The starting design was a 66-residue minibinder with three helices, set against an SH3 domain-containing protein from Streptomyces. Every structure and change in binding described here came from computation, not experiment.

Target sequence: MVTFGIVSAMGAAATTAGAAAADRAGVWAVEGHSFTIRAAASTSSAKLTTIGDSRAKVACTHTPCVRNDNGGSYTCWHGGPSDNDWLKVVWGNRSGWVAAACVEGGRI

Starting binder: DEEDEEEAAAEAAEVAKVKGLSKQAIINRAWNRFKAIVRKRGRYGVPSHRKFRRFLRRFIRALRAQ

A model of the two together, with the target as the first chain:
């Protein structure tokens, strides 16, 4: 219950022309594991959240997802892949980064 | 599937290069090869770990058969 009638002051923001929602790329947790959304493409950057539910989808900012393939190195879990490739995702009203090798992804 | 056949061809090409490497190094080489295939497809930019685990098992099986 967040809406009241005054918000209808409508500028161009009232149009449905915001980010297109059809065919969004997104990511979710690998079964049995979790992933962390971070403020930058590095394991030394602040954690924004950790998601372990594979049904919780996080949209990429773009389709296909924007990549930083020269980010901080990581290893996903014991016996998992290591990489330095990161994807840019939507987090609230901003963006965040996830370790690309540590997530599932596809159309959400 | 076409993706499975492409993955099998990529696995064969990589097996000859990994003799003598540690288990983790083999995993990382398989991952890099699998990721390269997925990126060429242009689909959302995110590899499937379910498909990667299948690719890796076939990769290891092929390695042991050499």
């Amino acid at each position: 219950m967040v809406t009241f009638g005054i918000v209808s002051a409508m500028g161009a923001a009232a149009t449905t022309a915001g980010a297109a929602a059809a065919d969004r790329a997104g990511v979710w947790a690998v079964e049995g594991h979790s992933f962390t959304i971070r403020a930058a493409a590095s394991t030394s950057s602040a954690k924004l959240t950790t998601i372990g539910d594979s049904r919780a989808k996080v949209a990429c900012t773009h389709t296909p997802c924007v990549r930083n393939d020269n980010g901080g190195s990581y290893t996903c879990w014991h016996g998992g892949p290591s990489d330095n490739d990161w994807l840019k995702v939507v987090w609230g009203n901003r963006s965040g980064w996830v370790a690309a090798a540590c997530v599932e992804g596809g159309r959400i | 599937d076409e993706e499975d056949e492409e993955e099998a061809a990529a696995e064969a090409a990589e097996v000859a290069k990994v003799k003598g490497l540690s288990k983790q190094a083999i995993i990382n080489r398989a991952w890099n090869r699998f990721k390269a295939i997925v990126r060429k497809r242009g689909r959302y930019g995110v590899p499937s770990h379910r498909k990667f685990r299948r690719f890796l098992r076939r990769f290891i099986r092929a390695l042991r058969a050499q």

The binder's second helix lay along a target loop. Binder Q24 and N28 hydrogen-bonded to the backbone of target G80 and S82, W31 rested on P81 and A101, K35 paired with D83 and D85, and R39 with D85. In the binder's following loop, Y44 and V46 lay against the target's strands, and H49 of the third helix met target V30, W77 and P81. Each candidate was made from the best design so far, called the template, and compared with it.

For Q24L, the prediction was that binding went down. The glutamine, in the second helix, had hydrogen-bonded to the backbone of target G80, which a leucine side chain cannot do. That loss is a plausible cause, although the variant could not be placed reliably on the target. Q24 stayed.

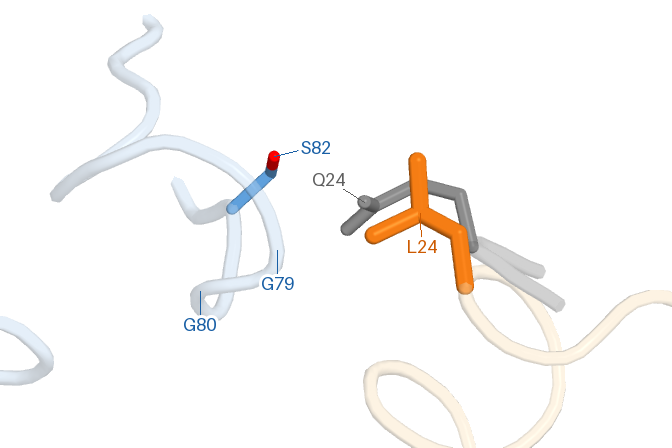
Q24L near target G79, G80 and S82, with the old side chain gray, the new one orange and target residues blue. Each close-up shows one of several predicted models, with close polar atoms joined by dashes; a bond that most other predictions lack is treated as absent in the text.

Judged against the template, P47S conferred improved predicted binding. This loop proline had only grazed the target, whereas serine made a backbone-to-backbone hydrogen bond with target G105. Proline lacks a backbone NH and restricts its chain, so replacing it probably let the loop pair with the strand. Binder G45 also gained a backbone bond to target R67, while Y44 and V46 lost some packing. S47 was carried forward.

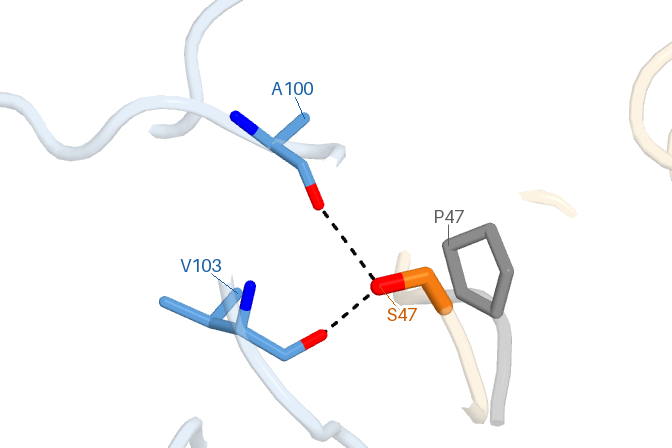
P47S with target A100 and V103.

Next to that new template, the V46T variant was predicted to bind better. Threonine is shaped much like valine but carries a hydroxyl. It preserved this loop position's packing on target G105 and added hydrogen bonds to the backbone of G105 and G106, which likely explains the gain. T46 was kept.

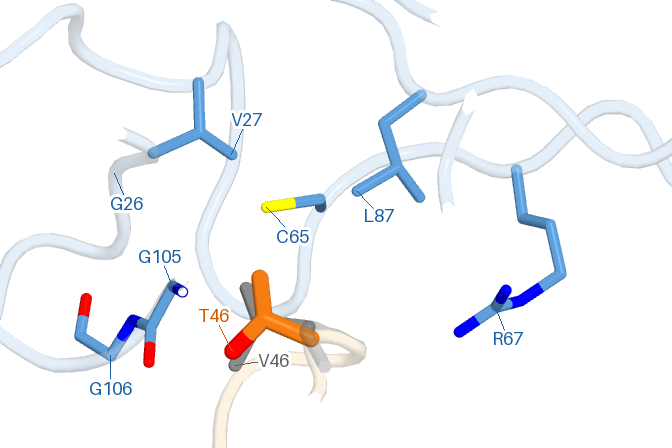
V46T among target residues including V27, L87, G105 and G106.

The binder bearing K35H fell far short of the template in modelled binding. From the second helix, lysine had formed salt bridges with target D83 and D85. Histidine is shorter and mostly neutral, so it probably could not serve this acidic pair, though no trustworthy pose emerged to show it.

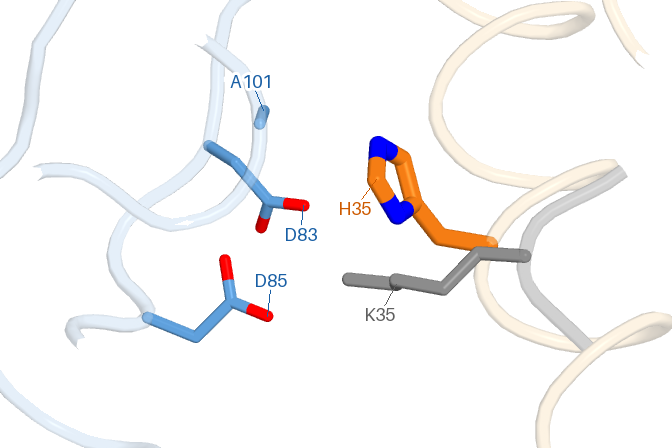
K35H laid onto the earlier design's pose, with target D83, D85 and A101.

With K35V, computed binding was sharply down, and the variant's placement was uncertain. Valine offers neither charge nor reach, reinforcing the inference that the two target aspartates need a long, positive partner. K35 remained.

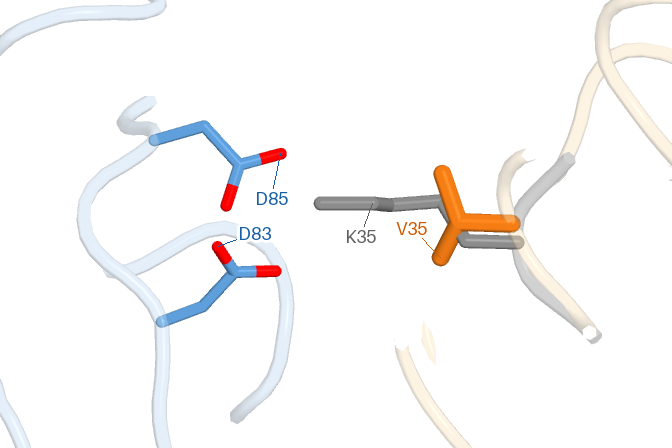
K35V laid onto the earlier design's pose, with target D83 and D85.

N32K conferred improved predicted binding relative to the template. The asparagine, also in the second helix, had just brushed target D83, and lysine made no persistent contact. Extra positive charge near an acidic loop may have helped, but the contacts did not explain the gain. K32 joined the template.

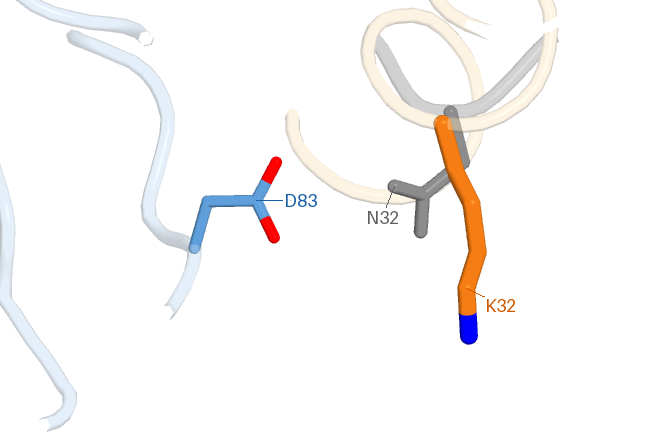
N32K with target D83.

The variant combining Q24E and R39M was predicted to bind worse than the template. E24 lost the bond to target G80, as expected of a carboxylate with no hydrogen to donate. M39 still lay against target R67 and removed a like-charge pairing there, but gave up the salt bridge that R39 by then made with target D69. Binder I27 and Y44 also lost packing. Blame could not be divided between the substitutions, and neither was kept.

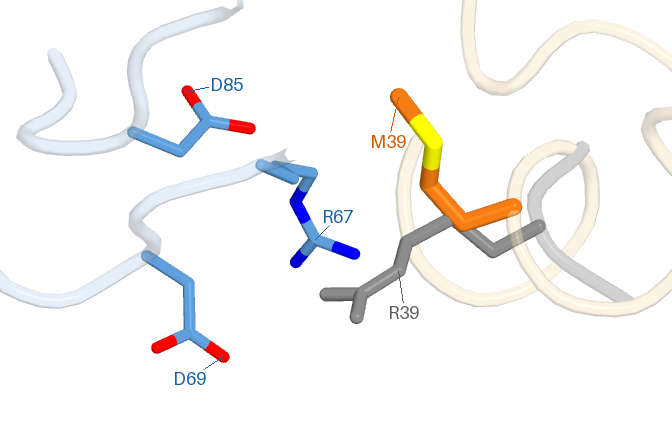
R39M with target R67, D69 and D85.

The binder bearing H49F performed about like the template in the model. Phenylalanine retained the third helix's packing on target V30, W77 and P81 and its backbone bond to E104. Histidine's bond to the backbone of target A101 disappeared, while binder S48 and R50 gained bonds to E104. Either ring seemed to suffice, and H49 stayed.

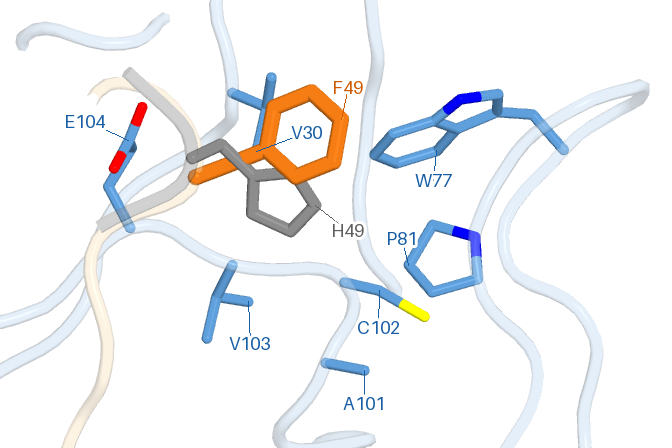
H49F among target residues including V30, W77, P81, A101 and E104.

For K35R, predicted binding was essentially flat. Arginine kept both salt bridges to target D83 and D85 and packed against those residues, but also approached the positive target R67. Preserving length and charge apparently preserved the position's role. The template was unchanged.

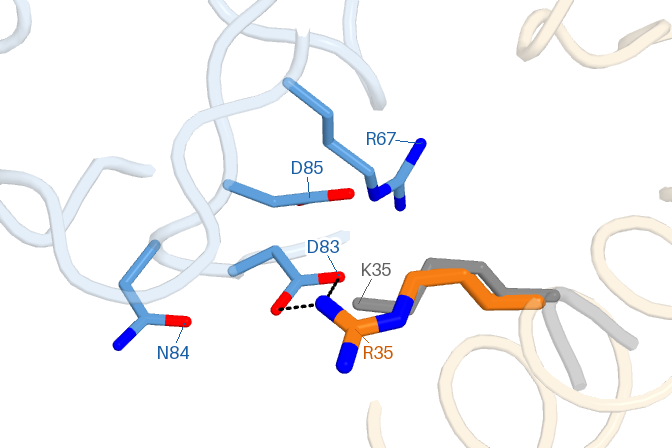
K35R with target R67, D83, N84 and D85.

Together, A8I and K35R conferred improved predicted binding over the template. R35 again bridged target D83 and D85, this time without crowding R67. Position 8, in the first helix, had no lasting target contact as either alanine or isoleucine. Since K35R alone had made little difference, the comparison pointed to A8I or the combination, perhaps through an effect on the binder's own fold. Both were carried forward.

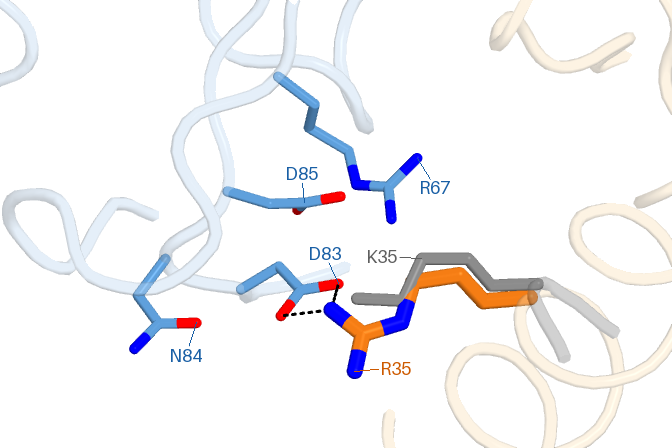
K35R, made alongside A8I, with target R67, D83, N84 and D85.

Beside this template, the E3D variant was predicted to bind about equally well. Neither acid held a target contact from this spot in the first helix. Two salt bridges dropped out elsewhere, binder K32 to target D83 and R35 to D85, without an evident cost. E3 stayed.

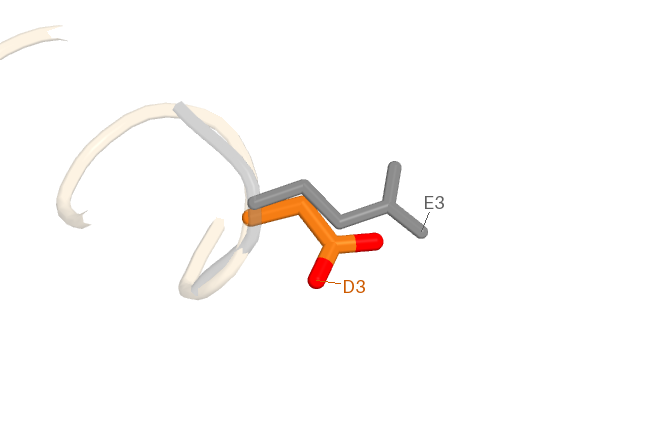
E3D, with no target residue near enough to draw.

The binder bearing A62M roughly matched the template's computed binding. Neither side chain engaged the target from this part of the third helix, so the added bulk presumably had nothing to act on. It was not adopted.

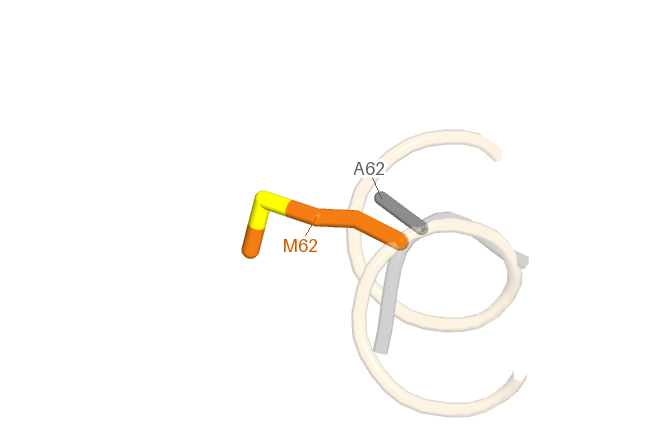
A62M, with no target residue within drawing range.

For E5T, modelled binding was down. The glutamate had reached from the first helix to hydrogen-bond with target H33, and threonine made no stable contact. The shorter, uncharged side chain probably could not span that gap, so E5 was retained.

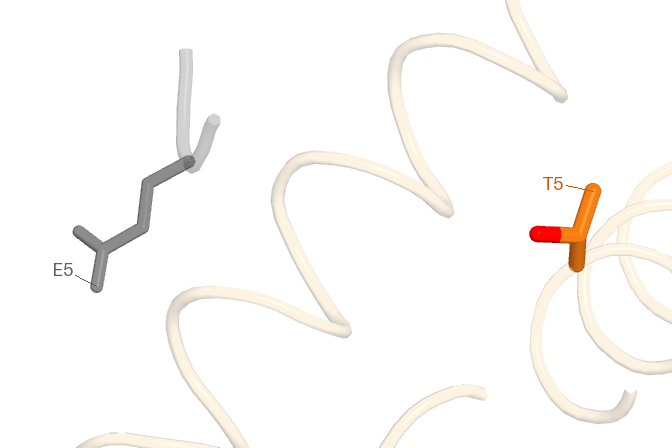
E5T, with the old binder laid onto the new pose and no target residue close enough to draw.

Judged against the template, E14D conferred no appreciable change in predicted binding. It shortened a first-helix side chain while keeping its charge, and neither form engaged the target. E14 stayed.

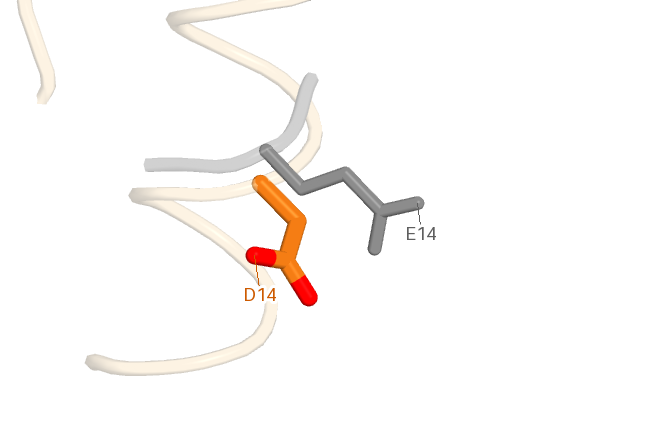
E14D, with no target residue near enough to show.

The S48W variant was predicted to bind far worse than the template. The loop serine had only skimmed target E104. Tryptophan brought a backbone bond to that residue, but binder Y44 lost its backbone bond to target C65, and T46 lost its packing on G105 and its bond to G106. Binder R35 gained contacts, including an unfavorable one with target R67. The bulky ring seems to have disturbed the loop's fit, and S48 remained.

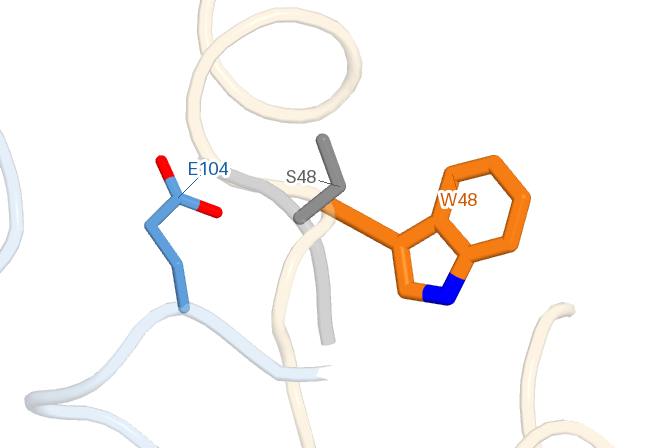
S48W with target E104.

The binder bearing both E14D and A62M performed much like the template in the predictions, as each substitution had separately. Neither position made a sustained target contact, and neither change was kept.

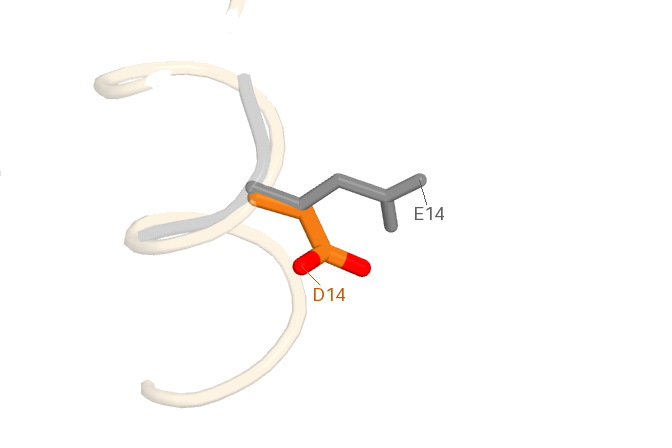
E14D, made alongside A62M, with no target residue within drawing range.

The best design overall carried A8I, N32K, K35R, V46T and P47S. It had a confidently modelled interface and was predicted to bind far better than the start.

Final binder: DEEDEEEIAAEAAEVAKVKGLSKQAIINRAWKRFRAIVRKRGRYGTSSHRKFRRFLRRFIRALRAQ

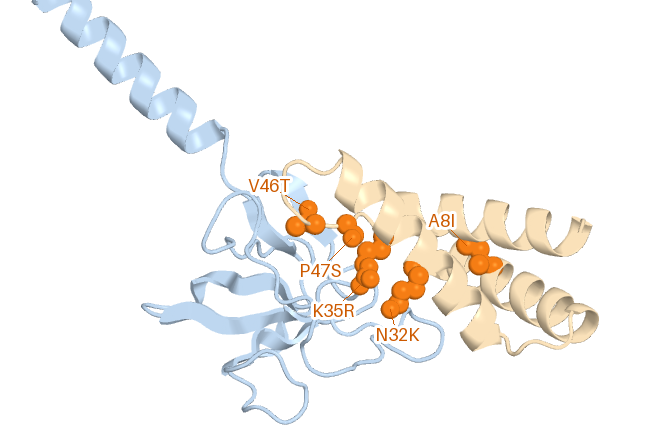
The final complex, with the target pale blue, the binder pale orange and side chains that differ from the start as orange spheres.

The predictions favor a long, positive side chain at binder position 35, either lysine or arginine, facing target D83 and D85. They also favor lysine at 32, which paired with D83 in the final model. Along the target's G105 and G106, they favor small polar residues, with threonine at 46 and serine at 47 bonding to the backbone. Position 49 accepted either histidine or phenylalanine against target V30, W77 and P81.

Glutamine at 24 and glutamate at 5 appear worth keeping for their bonds to target G80 and H33. Binder I27, N28, W31 and Y44 also carried the modelled interface but were never varied, and R39 was never changed alone. The changes to avoid, by these predictions, are a short or uncharged residue at 35, a return to proline at 47, tryptophan-sized bulk at 48, and the loss of the hydrogen-bonding side chains at 5 and 24.